# Minibinder substitutions against holo-[acyl-carrier-protein] synthase

Our target is holo-[acyl-carrier-protein] synthase from the Terrabacteria group.

Target sequence: MKIGIDITHLEDFTHFDESAVGVVFSPREWTEVDEHPNHLACKAGRFAAKEAVLKVLECGLGEIELVEIEILKAPSGKPCVTLSGRALESFHRHALNQLELSISHHRDYAVAVAVAAP

Starting binder: QEKKAELKIVKTSFEAALLLQKLIKENKEEKKKTGKKPKKKSYVMVLDKNLPGGSKLVEGDNAKAIAGNITEEEFKKKYAQ

None of these binders has been made or assayed, so every structure and every effect on binding is a prediction.

## 1. K56->F

We begin in the binder's third strand, where K56->F gives a far better predicted binder. The lysine forms a salt bridge with target E65 and hydrogen bonds to the backbone of target L61 and I64. Phenylalanine gives these up and lies against L61 and G62. Elsewhere, binder S13 gains a hydrogen bond to target E51, and binder L51 and A65 pick up contacts. A flat ring probably suits this loop because glycine leaves the backbone exposed for it to rest on. This mutant becomes the current lead.

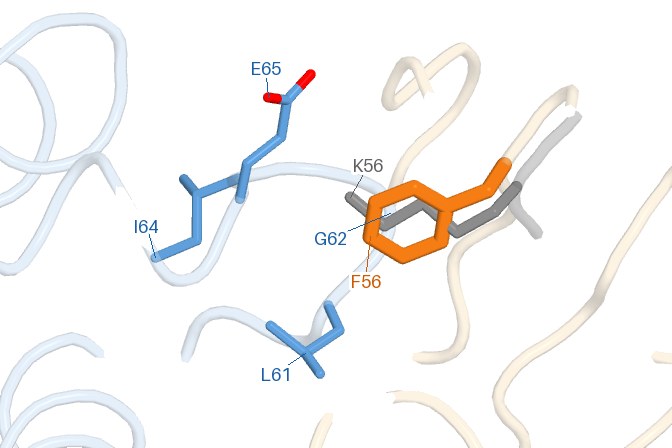
K56->F beside target L61, G62, I64 and E65, with the old side chain in gray, the new one in orange and the target in blue. These views use one predicted model apiece and draw its polar contacts as dashes; the text follows the consensus of the predictions, so the two can differ.

## 2. L20->E + L51->A

Together, L20->E + L51->A are predicted to be severely damaging. In the current lead, L20 of the binder's first helix touches target V23, while L51, in a binder loop, spreads across target L54, K55 and E58 to G60. The mutant cannot be placed reliably on the target. A charge beside valine and a shortened hydrophobic side chain could each be costly, but we cannot separate them. Both leucines stay.

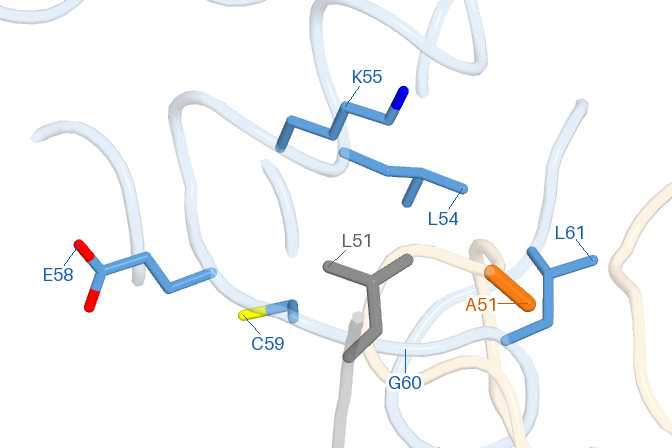
L51->A laid onto the earlier pose, near target L54, K55 and E58 to L61.

## 3. S13->H

With S13->H, in the first helix, the design is predicted to bind much worse. Serine hydrogen bonds to target E51 and touches L61. The mutant adopts a different pose, in which histidine only grazes target F47, E51 and L61. Because the whole binder moves, this tells us little about how histidine would fit the original site. We keep the current lead.

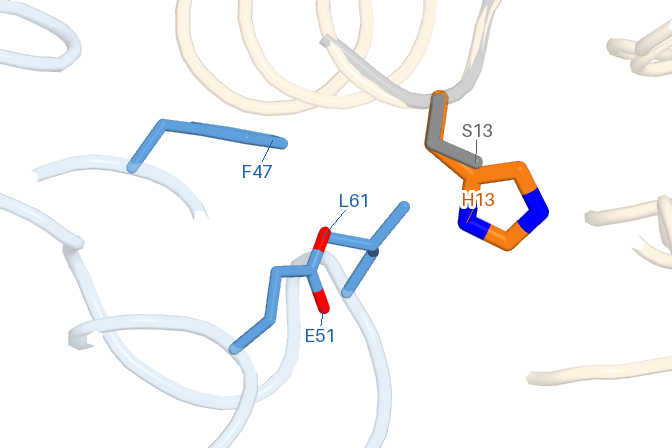
S13->H near target F47, E51 and L61, with the old binder laid onto the new pose.

## 4. Q21->Y

Further along that helix, Q21->Y is expected to reduce affinity sharply. Glutamine hydrogen bonds to the backbone of target H15, D17 and A20 and rests against F16, S19 and A20. Tyrosine keeps most of this and adds a hydrogen bond to D17. But look at the rest of the helix: binder F14 and A17 lose target F16, and binder S13 loses its bond to E51. The bulky ring may be accommodated at its neighbors' expense, and we drop it.

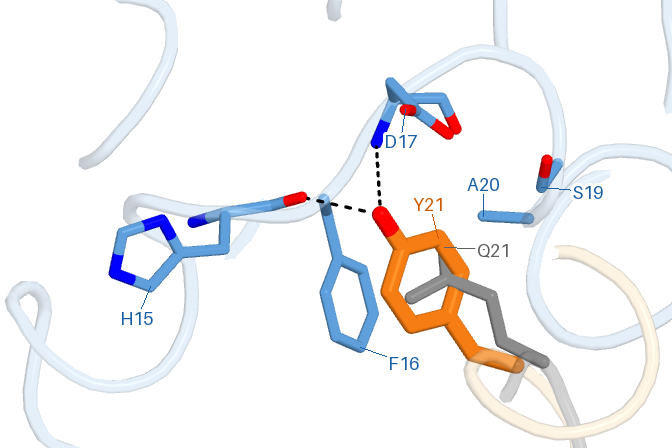
Q21->Y with target H15, F16, D17, S19 and A20.

## 5. A65->H

In the binder's fourth strand, A65->H is predicted to be very harmful. Alanine sits against target G62 and E65 and makes a backbone hydrogen bond to E65. Histidine bonds to the G62 backbone but loses E65, while binder Q21 and L51 each give up some contact. A small side chain seems to let this strand approach the target loop more closely. Alanine stays.

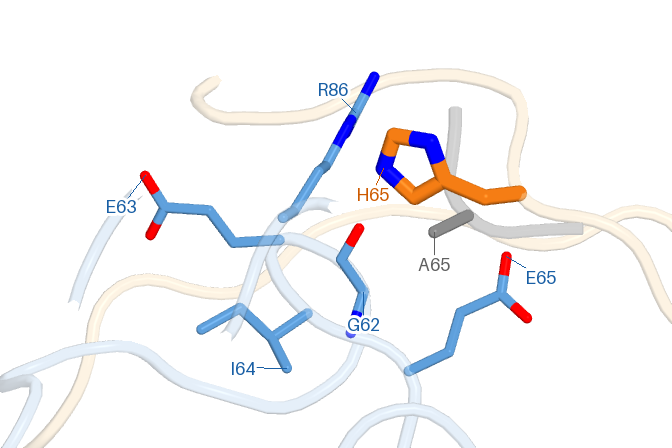
A65->H with target G62 to E65 and R86.

## 6. G54->W

G54->W, in the third strand, makes a far poorer predicted binder. Glycine only brushes target L61, G62 and E63, and with tryptophan no dependable binding arrangement emerges. There may be too little room for the ring, or the binder may need glycine's backbone flexibility here. Light contact, then, need not mean free space. We retain glycine.

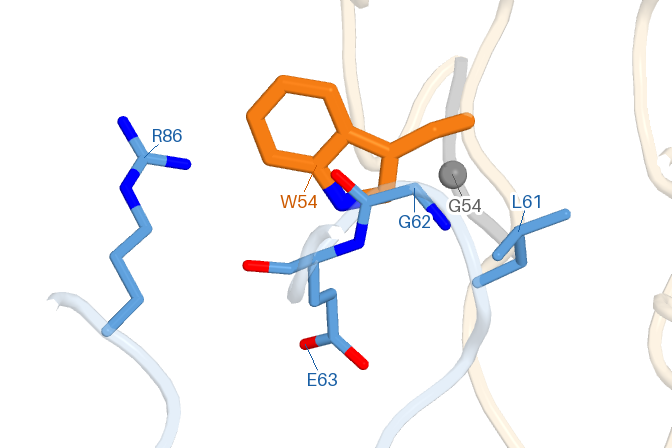
G54->W near target L61, G62, E63 and R86.

## 7. F56->M

Back at position 56, F56->M is predicted to bind far worse. Phenylalanine covers target L61 and G62, whereas the methionine mutant has no trustworthy pose from which to read contacts. Both side chains are hydrophobic, so the likely lesson concerns shape: a flexible chain does not reproduce a rigid, flat face. The current lead keeps its ring.

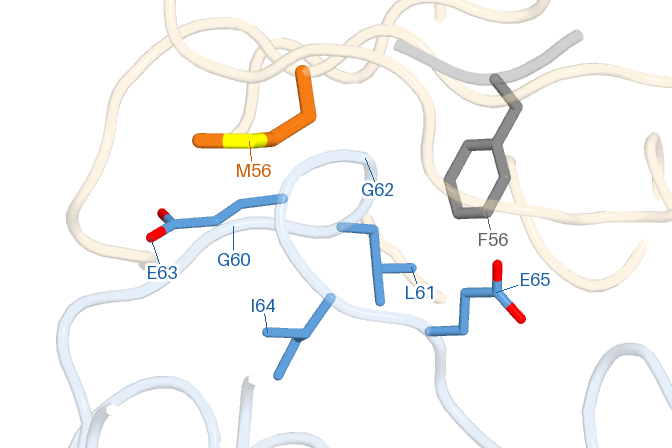
F56->M laid onto the earlier pose, beside target G60 to E65.

## 8. Q21->I

Q21->I is predicted to be tolerated, with essentially no change in binding. Isoleucine cannot make glutamine's hydrogen bonds to the target backbone, and binder S13 also loses its bond to target E51. However, isoleucine stays against target F16, S19 and A20 and reaches V23. Nonpolar contact apparently makes up for the polar losses. With no clear gain, the current lead stands.

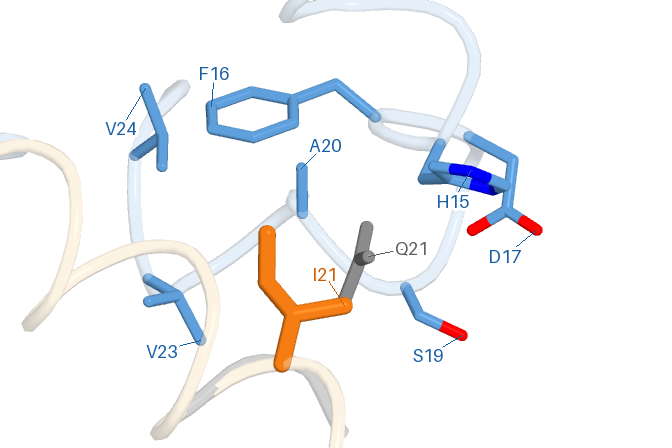
Q21->I with target H15 to D17, S19, A20, V23 and V24.

## 9. F14->S

We expect F14->S, in the first helix, to reduce affinity greatly. The binder's phenylalanine nestles against target D12 and an aromatic cluster of F13, F16 and F47. Serine reaches only D12, and binder S13 and P52 lose their contacts with target L61 and E58, respectively. A small polar group presumably leaves the cluster uncovered, so we discard this mutant.

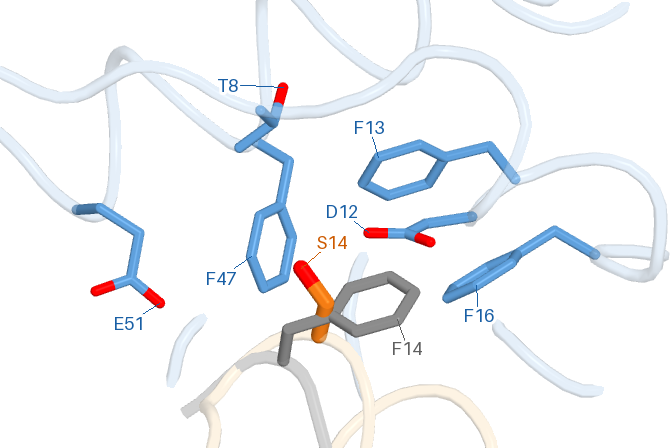
F14->S among target D12, F13, F16 and F47.

## 10. F14->A

At the same position, F14->A is predicted to be highly damaging. Alanine still touches target F13, F16 and F47, but it loses D12 and the binder takes a different pose. Being nonpolar does not appear to be enough, since a methyl group offers far less surface than a ring. F14 remains.

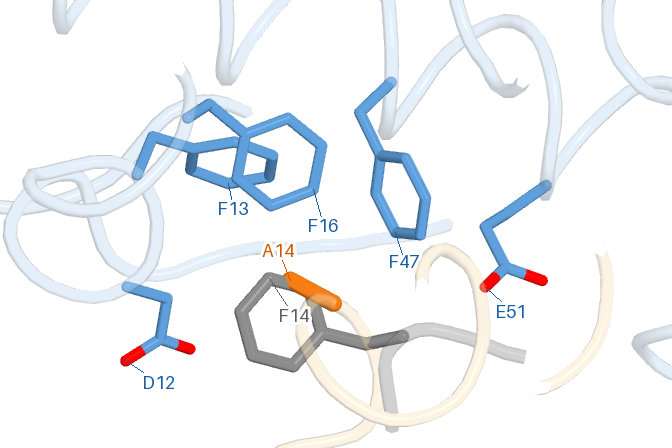
F14->A with target D12, F13, F16, F47 and E51.

## 11. L51->N

In the binder's loop, L51->N yields a poorer predicted binder. Leucine spans target L54, K55, E58, C59 and G60. Asparagine holds on to G60 alone, and neighboring binder P52 slips off target E58. Despite its charged residues, this patch seems to prefer a hydrophobic partner, which can lie along the carbon portions of lysine and glutamate. We keep leucine.

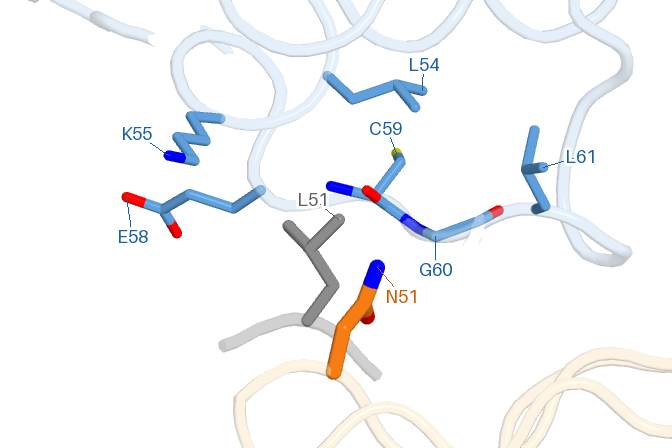
L51->N with target L54, K55 and E58 to L61.

## 12. K64->L

K64->L, in the fourth strand, is predicted to be harmless but brings no benefit. Lysine and leucine alike make only glancing contact with target E65, so the positive charge is probably contributing little. Binder A17 loses touch with target F16 without evident cost. The current lead is unchanged.

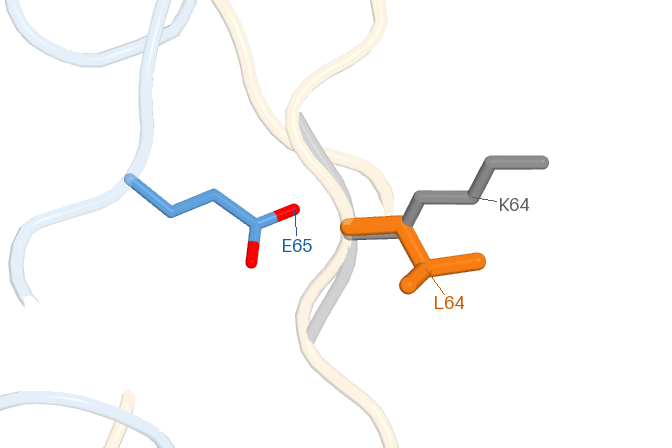
K64->L beside target E65.

## 13. A17->G

Removing a methyl group with A17->G is predicted to be very harmful. Alanine, in the first helix, fits against target F16 and F47. With glycine the pose shifts, position 17 merely skims target I3, and binder L51 and P52 lose target L54 and E58, respectively. The methyl may fill a small gap, and glycine also tends to destabilize helices. Alanine stays.

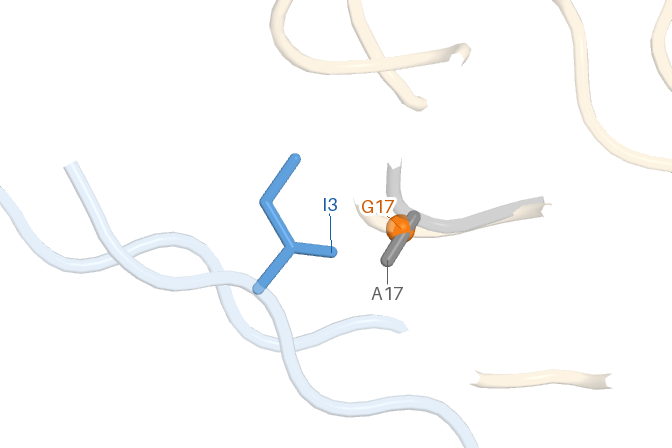
A17->G near target I3, with the old binder laid onto the new pose.

## 14. S13->H + Q21->M

The pair S13->H + Q21->M is expected to enhance affinity. Histidine preserves serine's hydrogen bond to target E51, adds one to the L61 backbone, and lies against E51, G60 and L61. Methionine trades glutamine's hydrogen bonds for nonpolar contact, keeping target F16, S19 and A20 and adding V23, much as isoleucine does. Binder A17 and P52 lose target F16 and E58, respectively.

Recall that S13->H alone gives a much poorer predicted binder. Methionine may let the helix settle where histidine fits, but we have no mutant with Q21->M alone, so the credit belongs to the pair. Both enter the current lead.

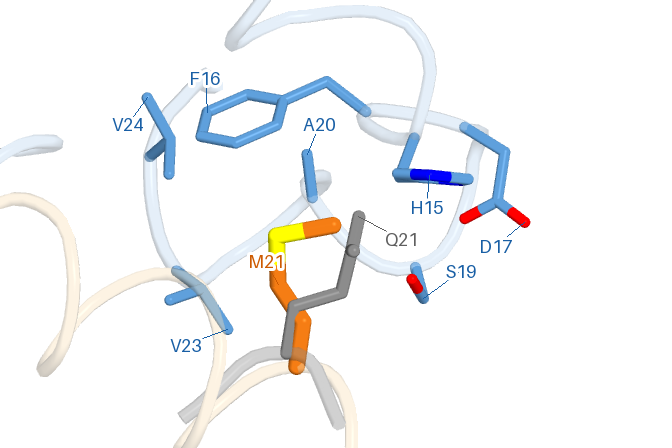
Q21->M with target H15 to D17, S19, A20, V23 and V24.

## 15. F56->Y

Adding a hydroxyl through F56->Y is predicted to make the design bind worse. Tyrosine keeps phenylalanine's contacts with target L61 and G62 and extends to E65, so the contacts do not explain the decline. One possibility is that the hydroxyl sheds water without finding a hydrogen-bond partner. We stay with phenylalanine.

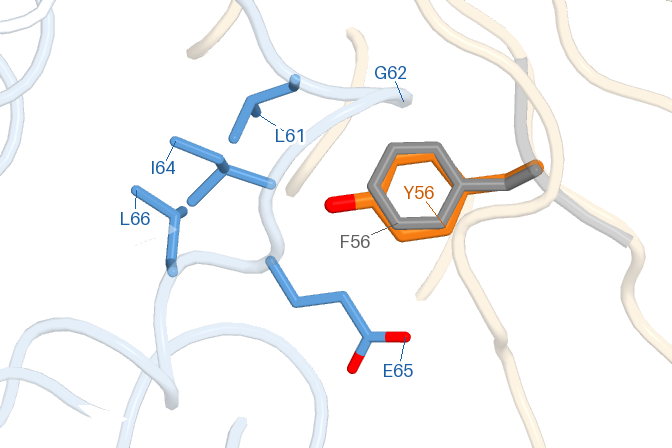
F56->Y with target L61, G62 and I64 to L66.

## 16. F14->L + G68->R

F14->L + G68->R produces a much poorer predicted binder. Leucine meets the same target residues as phenylalanine: D12, F13, F16 and F47. In the fourth strand, glycine lies lightly beside target G62 and E63, whereas arginine presses against E63 and brings its positive charge near target R86. Binder I66 and A67 lose their backbone hydrogen bonds to G62, and binder L51 loses target K55. Repulsion and disturbed strand pairing are plausible causes, but leucine may contribute too. Neither substitution is kept.

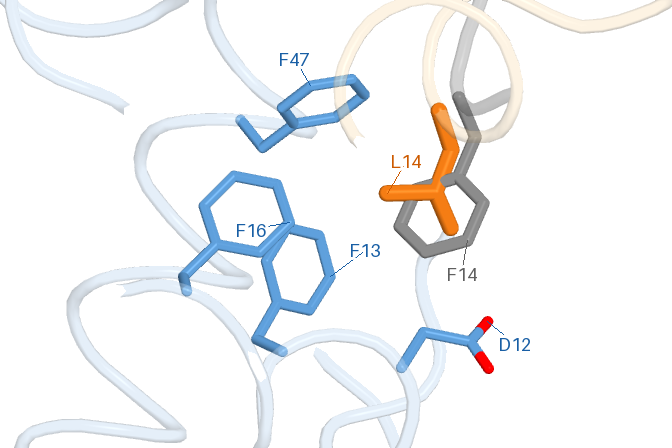
F14->L among target D12, F13, F16 and F47.

## 17. S55->V

In the third strand, S55->V is predicted to be advantageous. Like serine, valine has only faint contact with target L61 and G62, so the interest lies elsewhere. Binder F56 now reaches target E65, and binder A67 gains a backbone hydrogen bond to target E63, although binder D48 comes close to the like-charged target E51. Valine favors strand conformations and may help position its neighbors. This mutant takes over as the current lead.

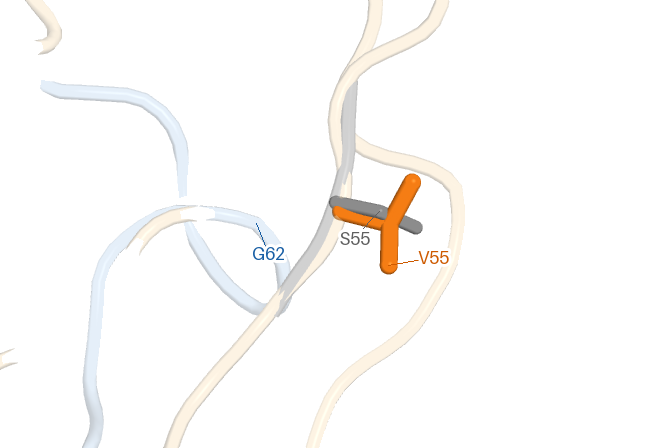
S55->V beside target G62.

## 18. F14->D

F14->D is expected to reduce affinity drastically. Phenylalanine's fit against target D12, F13, F16 and F47 gives way to a complex too uncertain to interpret. In the current lead's pose, aspartate would put a negative charge among aromatic rings and beside D12, which is probably unfavorable on both counts. F14 stays.

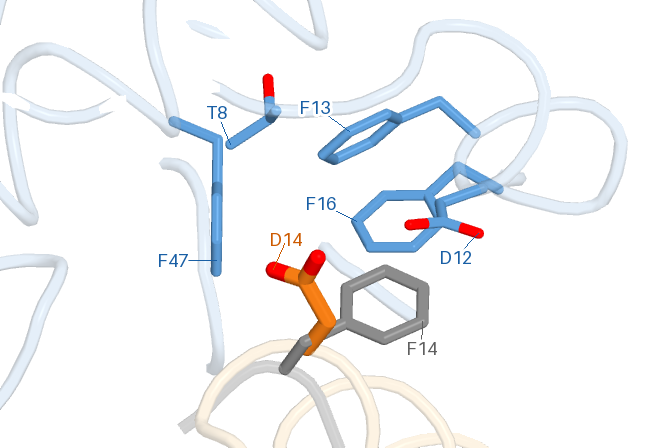
F14->D with target D12, F13, F16 and F47.

## 19. L51->K

With L51->K, the design is predicted to bind worse. Leucine covers target L54, K55 and E58 to G60, but lysine makes no lasting contact, even with E58 available as a partner. Binder P52 loses target C59, and binder F56 loses E65. The charged pairing of binder D48 and target E51 also separates, without rescuing the mutant. As with asparagine, lost hydrophobic contact is the likely cost, and we keep leucine.

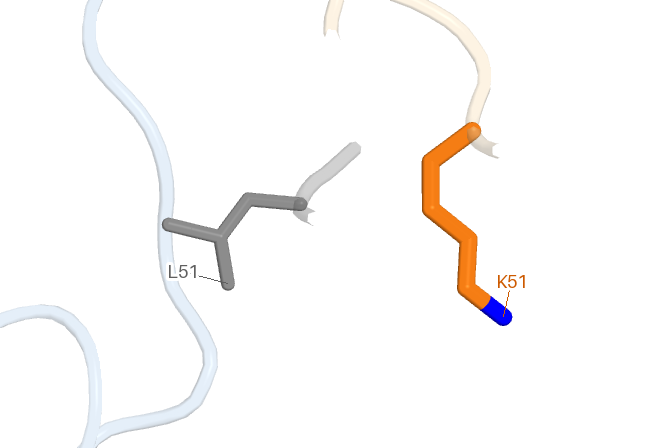
L51->K with the old binder laid onto the new pose and no target residue near enough to draw.

## What this target wants from a binder

Our best design is mutant 17, carrying S13->H + Q21->M + S55->V + K56->F. It is a far better predicted binder than the starting design, and its interface is modelled with confidence.

Final binder: QEKKAELKIVKTHFEAALLLMKLIKENKEEKKKTGKKPKKKSYVMVLDKNLPGGVFLVEGDNAKAIAGNITEEEFKKKYAQ

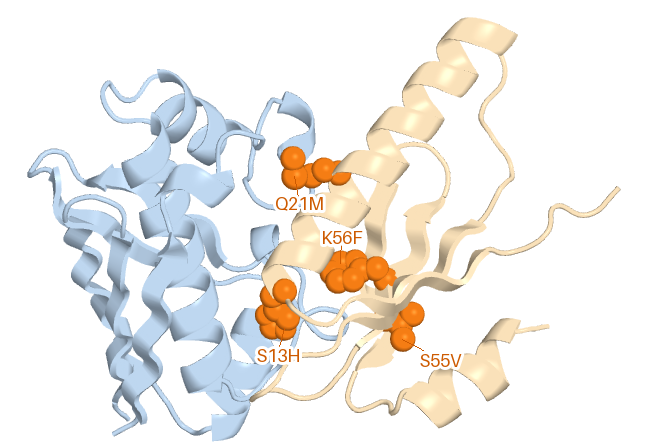
The final complex, with the target in pale blue, the binder in pale orange and the substituted side chains as orange spheres.

Along the binder's first helix, the predictions favor a large hydrophobic side chain, F14, against target F13, F16 and F47, with alanine over glycine at 17. They favor H13, bonded to target E51 and the L61 backbone, when it comes with M21 against target F16, S19, A20 and V23. Binder L18, L20 and the salt bridge from K25 to target D17 complete this face, though none is tested individually.

Around the target's stretch from L54 to E65, the predictions favor hydrophobic leucine at binder position 51, strand-forming valine at 55 and phenylalanine at 56. They also favor a small A65, which joins binder I66 and A67 in backbone hydrogen bonds to target G62, E63 and E65.

They disfavor small or charged residues at binder position 14, polar ones at 51, tyrosine at 21, and bulk at 54 or 65. At 56, lysine, methionine and even tyrosine fall short. Arginine at 68, near target R86, is suspect, though seen only in combination. Above all, the predictions favor side chains that fit their patch while leaving the rest of the binder seated.